Mutations of a minibinder against dihydrofolate reductase

The target is a dihydrofolate reductase from Planctomycetota, an enzyme that reduces dihydrofolate to tetrahydrofolate. The site spans helices and neighbouring loops that mix hydrophobic and charged side chains. All structures and binding effects described here are computed predictions, not experimental observations.

Target sequence: MLIAIVASTPDGIIGLDQDMPWRLSSDLKRFKALTMGGTLLMGRKTFDSIGRALPGRRTWVLTRNPDWSAEGVTTVSDADAILAESRQRDVYVVGGGEIYRQWLPACDQLWWTRVWANLEGDTRVDLPLDQFRVVSQLSVPMTAKDEYPTDWLRMKRVNA

Starting binder, 63 residues: MKKIKLTNFSMIRLVSRLEEKYGPSGKFDLRNPSFIDKDDPDYEDFMYMYEEGLVEDVIDFFQ

Computed backbone of the complex, before any changes:
Amino acid sequence: MLIAIVASTPDGIIGLDQDMPWRLSSDLKRFKALTMGGTLLMGRKTFDSIGRALPGRRTWVLTRNPDWSAEGVTTVSDADAILAESRQRDVYVVGGGEIYRQWLPACDQLWWTRVWANLEGDTRVDLPLDQFRVVSQLSVPMTAKDEYPTDWLRMKRVNA
Amino acid sequence: MKKIKLTNFSMIRLVSRLEEKYGPSGKFDLRNPSFIDKDDPDYEDFMYMYEEGLVEDVIDFFQ
Repeated sequence: MLIAIVASTPDGIIGLDQDMPWRLSSDLKRFKALTMGGTLLMGRKTFDSIGRALPGRRTWVLTRNPDWSAEGVTTVSDADAILAESRQRDVYVVGGGEIYRQWLPACDQLWWTRVWANLEGDTRVDLPLDQFRVVSQLSVPMTAKDEYPTDWLRMKRVNA
Repeated sequence: MKKIKLTNFSMIRLVSRLEEKYGPSGKFDLRNPSFIDKDDPDYEDFMYMYEEGLVEDVIDFFQ
């Protein structure tokens, strides 16, 4: 399956100055637990923010630069290769904004961390919420390590 | 609102910088702060992460 994992405010803010403007330890831990054994699909800027390929997951970076490489990373430029991978194992679309815009239309599921914050940002994604139905929801309270209250929503595409 | 200094990504990037800088020396250990030089520009942010227990969340992310 092709699955988008997105943390955003309710109005779709995902970043400011190439950062996510929140600290959410629960979201960080959940990301690892959910993606283990699958394939991560990301843009180069998102990979550069993480700084390395993550153990136990295949790291695919979508780039058109044939000279870019990193240890433990599969570079991809072909949509058909990504779709073929999604038939073999779960592929998690993990950002940034341009990668979400390109790949959300093809995603079978949207896993959304809804961050209850009123923040300004320079990166926004219009989540196509009318194309998905919520199949499970978890409310996560604000704590010393989770700066804002959040919901975690697992959503499936409504196409019949 | 005031921008948060240590976010999920800034903590991840900080740990990655420290590993790149101190990893070759063999002294890099996120659970033992003695590896980091006190004049390192990341010293105060790393010590904050260490004292607040935030380092373990980043360790788990990279495993």

Each round mutates the parent, the best design so far. Mutated positions always belong to the binder, and the residues they contact belong to the target.

1. T7F+F9Y alters loop residue T7, which hydrogen-bonds to D19 and lies against P21 and W22, and helix 1 residue F9, which contacts D19, M20 and S49. The binder bearing these mutations is predicted to engage the target less tightly than the parent, which is retained. No reliable pose emerges to explain why.

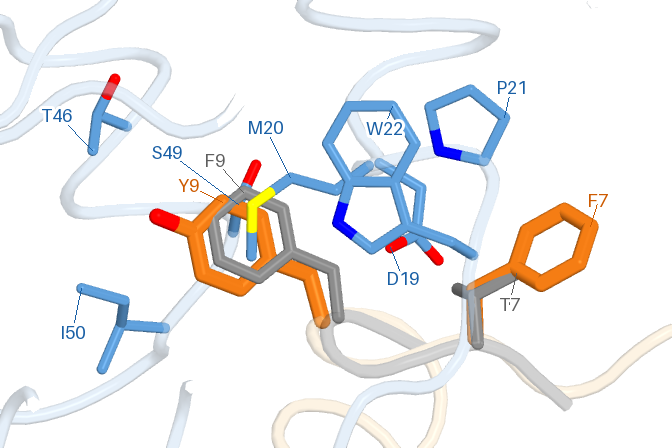
T7F+F9Y near target D19, M20, P21, W22 and S49, with old side chains gray, new ones orange and target residues blue. Each close-up shows one of several predicted models, with close polar atoms joined by dashes; the discussion ignores those that don't recur across predictions.

2. N8M+F9Y+E52L+F62L changes F9 again, along with N8 in helix 1, which contacts W22, R23 and L24. E52 in helix 2 grazes K145, and F62 in helix 3 rests on R52 and L54. The set appears to improve predicted binding greatly and becomes the parent. M8 keeps the backbone hydrogen bond to W22 and adds packing against M20 and L28, while Y9 gains I50 and a backbone bond to D19. L52 remains peripheral, and L62 keeps only R52. Better filling of a hydrophobic patch is a plausible cause, though no mutation is isolated.

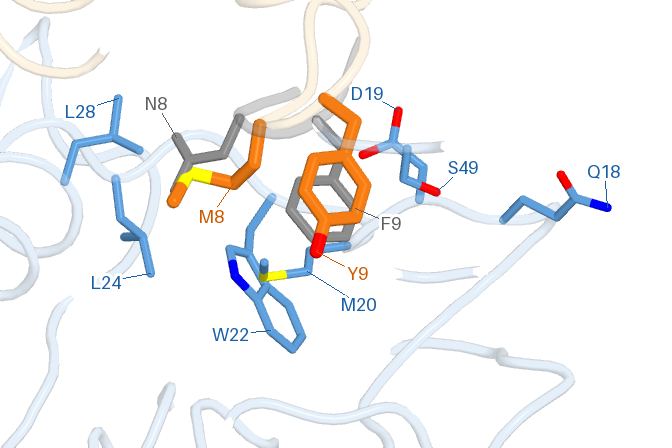
N8M+F9Y near target D19, M20, W22, L24, L28 and S49.

3. R13F+L62K replaces R13 in helix 1, salt-bridged to D19, and L62, which leans on R52. Following these mutations, the target is expected to be bound far worse, and the parent stays. F13 touches S49 instead of D19. K62 brings a positive charge near target R52, which loses its salt bridge to binder E19, so repulsion may contribute.

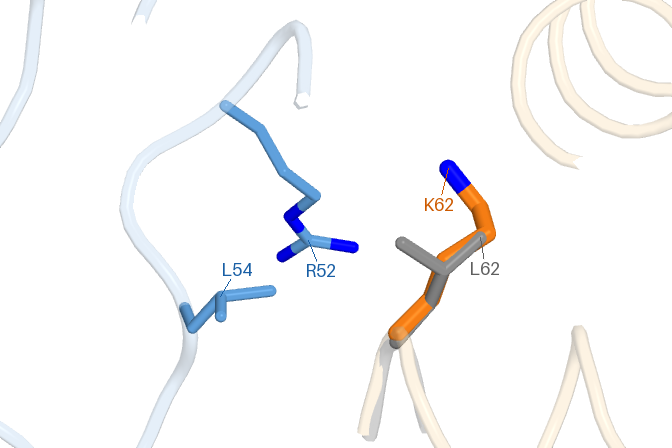
L62K near target R52 and L54.

4. L6N+D57N changes loop residue L6, which only brushes R23, and D57 in helix 3, which hydrogen-bonds to S25 and forms salt bridges with K29 and K145. This binder is predicted to engage the target far less tightly and is dropped. Its pose is uncertain, but a neutral amide cannot pair with the lysines as a carboxylate does.

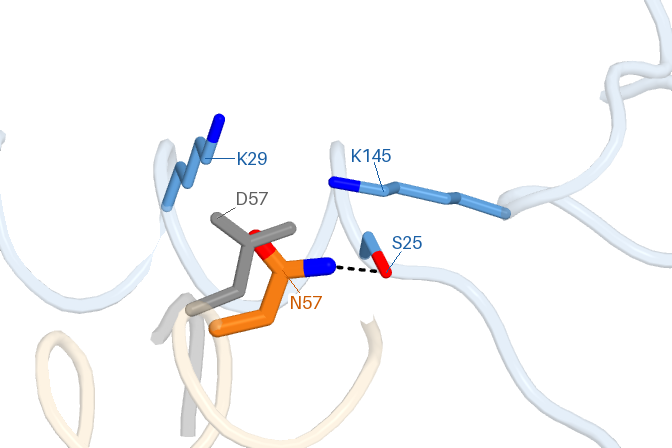
D57N near target S25, K29 and K145.

5. Y9R+L52E replaces Y9, which lies across D19, M20, S49 and I50, and the peripheral L52 near A144 and K145. The pair appears to impair modelled binding severely and is rejected. R9 reaches Q18 but gives up M20 and I50, whereas E52 contacts as little as before. Lost hydrophobic packing is the likelier cause.

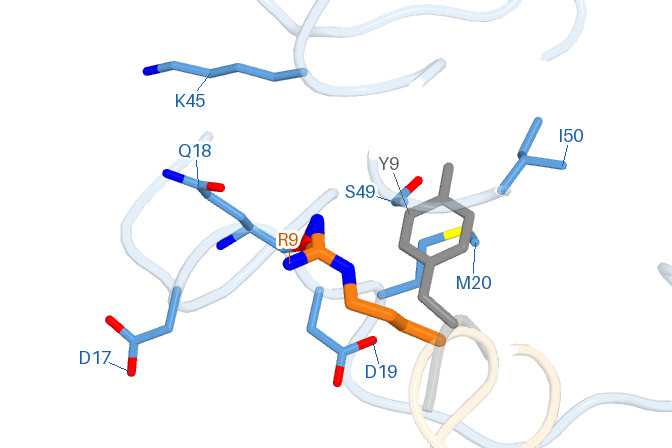
Y9R near target Q18, D19, M20, S49 and I50.

6. T7F+R13K+Q63S alters T7, hydrogen-bonded to D19 beside P21, R13, paired with D19, and terminal Q63, which skims K32 and P55. Following these mutations, the target is predicted to be bound better, and the variant becomes the parent. F7 spreads over D19, M20, P21 and W22, K13 trades the salt bridge for contact with S49, and S63 makes a backbone bond to K32. Binder M8 and S10 gain hydrogen bonds to D19, and Y48 to R23. Broader loop coverage may help, but round 1 also combined F7 with Y9, so their value apparently depends on the surrounding sequence.

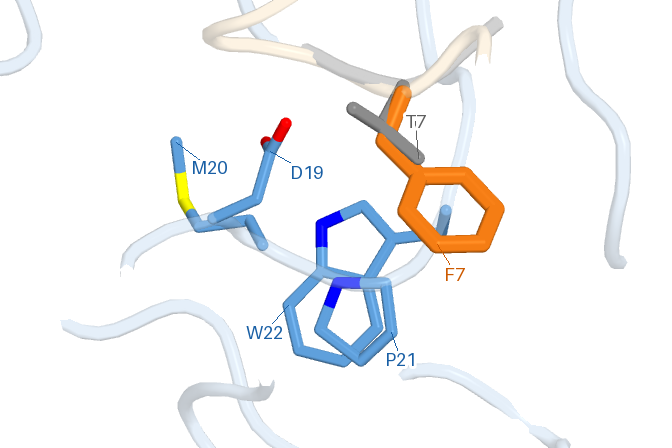
T7F near target D19, M20, P21 and W22.

7. M8L+Y48M+L54Q+F61M changes M8, set among M20, W22, R23, L24 and L28, and Y48 in helix 2, bonded to R23. In helix 3, L54 touches K145, and F61 contacts L28, F31 and target L54. This binder is computed to engage the target far less tightly and is discarded. L8 packs only against M20 and L28, M48 loses contact, Q54 moves to R23, and M61 keeps the same partners. Branched leucine may fit less well than flexible methionine at position 8.

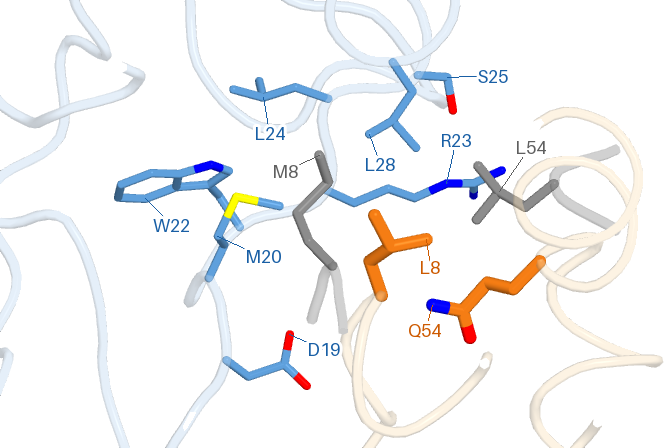
M8L+L54Q near target M20, W22, R23, L24 and L28.

8. F7M+Y9H+K13N+D57W replaces the aromatics F7 and Y9 on the D19 loop, K13 beside S49, and the lysine-paired D57. The set appears to impair predicted binding heavily, leaving the parent in place. No dependable pose is found, and the loss of either packing or charge pairing could be responsible.

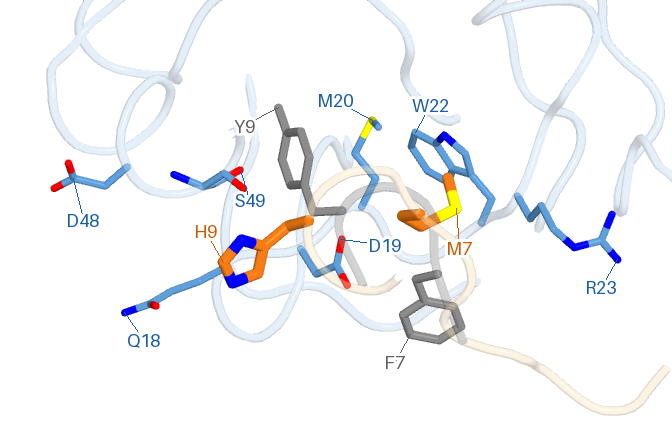
Y9H+F7M near target D19, M20, W22 and S49.

9. K5N+F7S+M8V+L54Q alters loop residue K5, which has no lasting contact, F7 and M8, which cover the stretch from D19 to L24, and L54 beside K145. The target is then expected to be bound far worse, so the parent stands. N5 remains free. S7 hydrogen-bonds to D19 and M20, and Q54 to R23, S25 and K145, but S7 and V8 both lose packing against W22. The added polar contacts apparently cannot replace the lost hydrophobic surface.

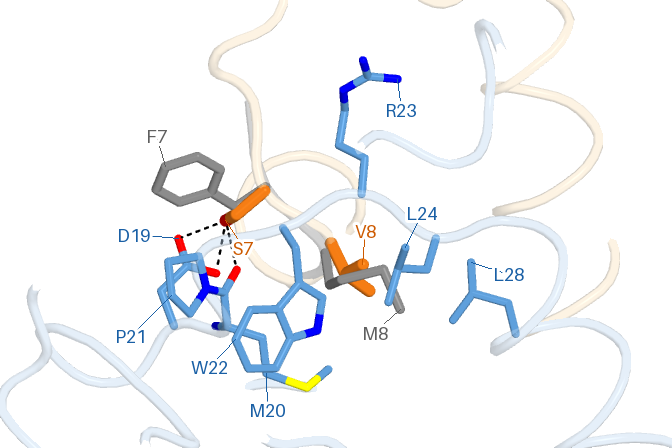
M8V+F7S near target D19, M20, P21, W22 and L28.

10. E19Q+D37S changes E19 in helix 1, salt-bridged to R52, and loop residue D37, which makes no steady contact. The binder bearing them is predicted to engage the target more tightly and becomes the parent. Q19 hydrogen-bonds to R52, S37 stays free, and binder S63 adds a hydrogen bond to K32. The salt bridge seems dispensable, but these contacts do not clearly explain the gain.

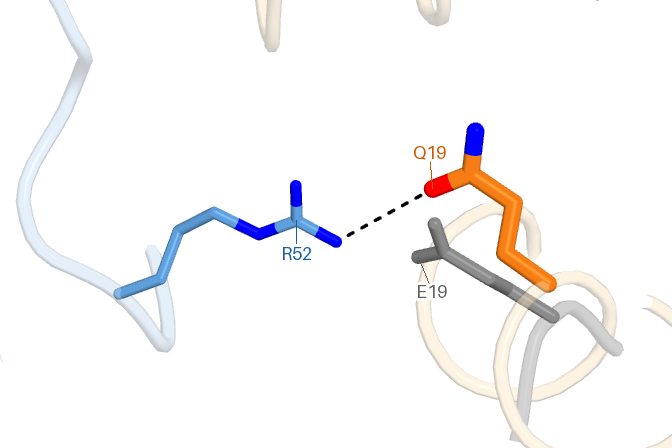
E19Q near target R52.

11. F46Y+D57A mutates F46 in helix 2, away from the interface, and D57, the partner of S25, K29 and K145. The pair appears to impair computed binding sharply and is not kept. The pose is unresolved. As in round 4, loss of the carboxylate is the likely cause.

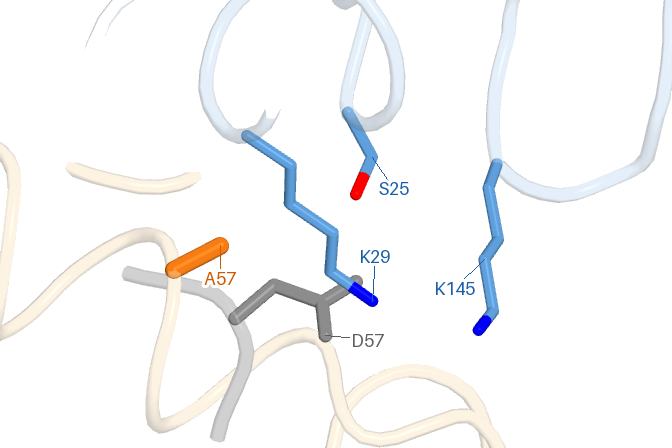
D57A near target S25, K29 and K145.

12. K21R+I59V makes conservative changes in helices 1 and 3, at residues with no persistent target contact. Following them, the target is predicted to be bound about as well as by the parent, which is retained. Neither new side chain engages the target, consistent with the neutral result.

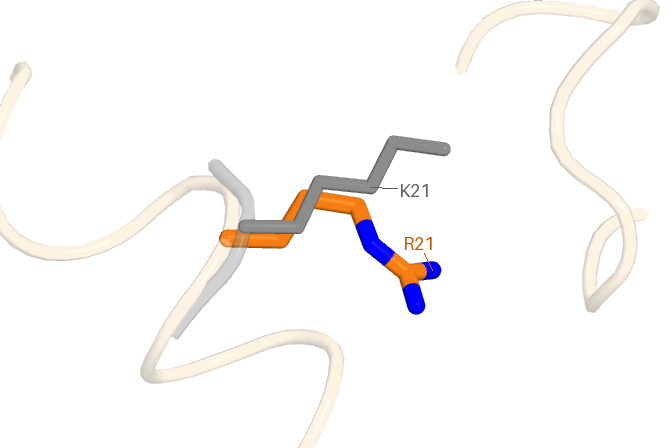
K21R, with no target residue close enough to be drawn.

13. L6F+L52M+D60A+F61V alters L6, backbone-bonded to R23, the peripheral L52, D60 in helix 3, paired with K32, and F61, which contacts L28, F31 and target L54. This binder is predicted to engage the target far less tightly and is set aside. No trustworthy pose results. Alanine cannot form the salt bridge, and valine may underfill the hydrophobic patch.

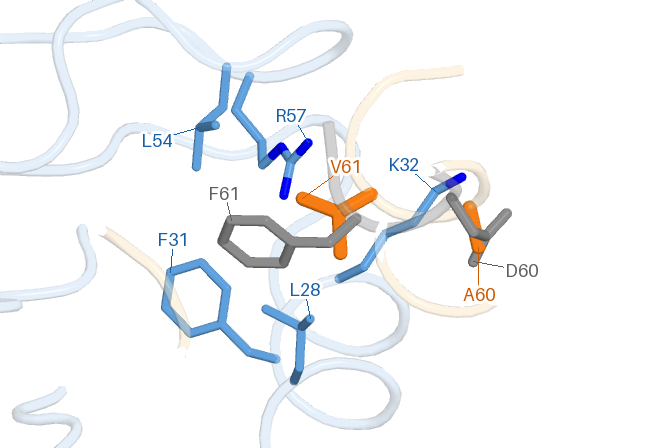
F61V+D60A near target L28, F31, K32 and L54.

14. F7T+K13R+L62Y+S63D changes F7 on the D19 loop, K13 beside S49, L62 against R52, and S63, bonded to K32. The set appears to impair predicted binding greatly and is rejected. T7 and R13 regain their original polar contacts with D19, but T7 leaves M20 and W22, and Y62 adds I50 and target L54. Binder M8 and S10 lose hydrogen bonds to D19, and D60 loses its K32 salt bridge. Undoing much of round 6 probably contributes.

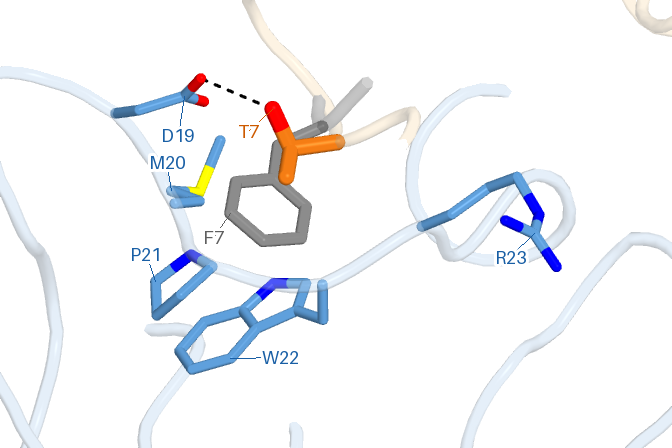
F7T near target D19, M20, P21 and W22.

15. L6A+Y9H+L52Q+L62F replaces L6 at R23, Y9 against M20 and I50, L52 near K145, and L62 at R52. The target is then expected to be bound far worse, and the parent remains. Without a reliable pose the cause is unclear, although the smaller, more polar H9 also featured in round 8.

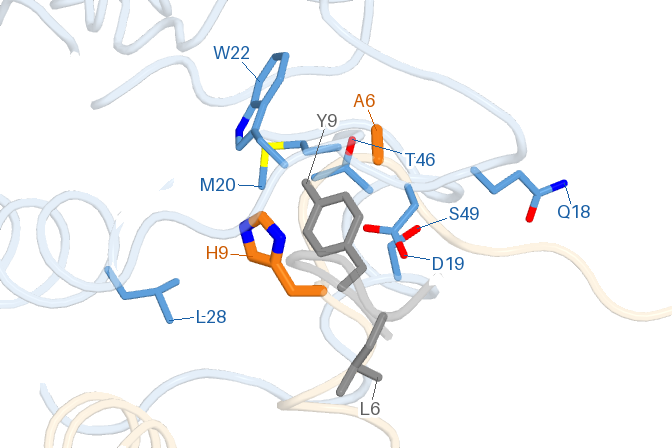
Y9H+L6A, laid onto the parent's pose, near target D19, M20, W22 and S49.

16. F7Y+L52E+F61R alters F7 over P21 and W22, the peripheral L52, and F61 against L28 and F31. This binder is modelled to engage the target far less tightly and is dropped. Its placement is uncertain, but a charged arginine would probably suit that hydrophobic patch poorly.

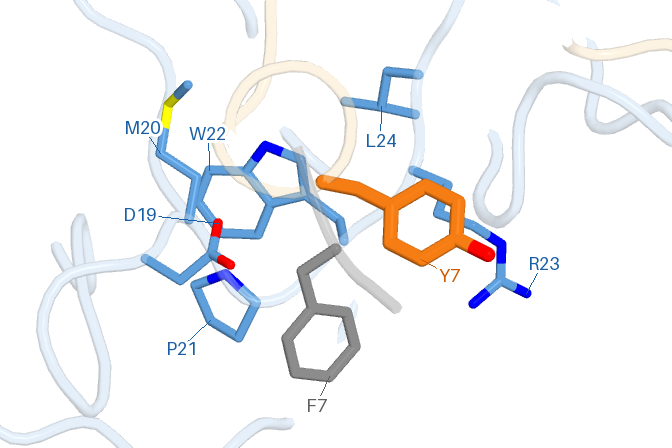
F7Y, laid onto the parent's pose, near target D19, M20, P21 and W22.

17. Y48D+D57A replaces Y48, bonded to R23, and D57, which holds S25, K29 and K145. The pair appears to impair predicted binding severely and is not adopted. The binder shifts, neither new residue keeps steady contact, and binder L6 loses its bond to R23. The original residues may help fix the binder's orientation.

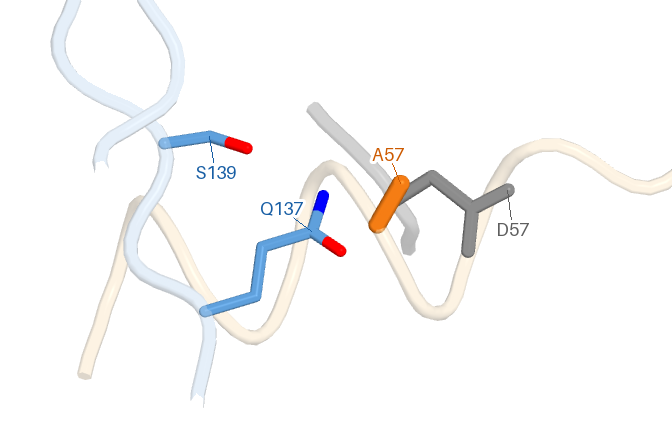
D57A, with the parent laid onto the new pose, near target Q137 and S139.

The best design overall comes from round 10 and carries T7F+N8M+F9Y+R13K+E19Q+D37S+E52L+F62L+Q63S. It is predicted to bind far better than the starting binder, with a confidently modelled interface.

Final sequence: MKKIKLFMYSMIKLVSRLQEKYGPSGKFDLRNPSFISKDDPDYEDFMYMYELGLVEDVIDFLS

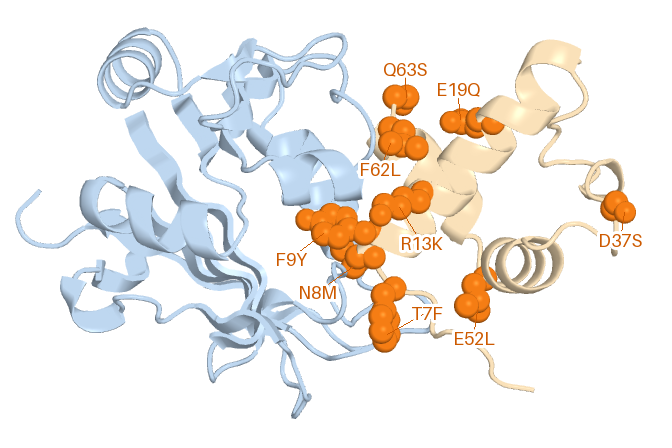
The final complex, with the target pale blue, the binder pale orange and side chains that differ from the start as orange spheres.

The predictions favor large, mainly hydrophobic side chains at binder positions 7 to 9: phenylalanine over target P21 and W22, methionine among M20, L24 and L28, and tyrosine against M20 and I50. In helix 3 they favor F61 against target L28 and F31, an aspartate at 57 between K29 and K145, and another at 60 beside K32. Every variant lacking D57 is predicted to bind far worse. Binder S10, Q19, Y48 and S63 supply hydrogen bonds, while salt bridges to target D19 and R52 appear unnecessary.

The predictions disfavor shrinking or charging the hydrophobic anchors, neutralizing D57, and placing a positive charge at position 62 beside target R52. Because mutations are always tested in groups, each preference for a single position remains an inference.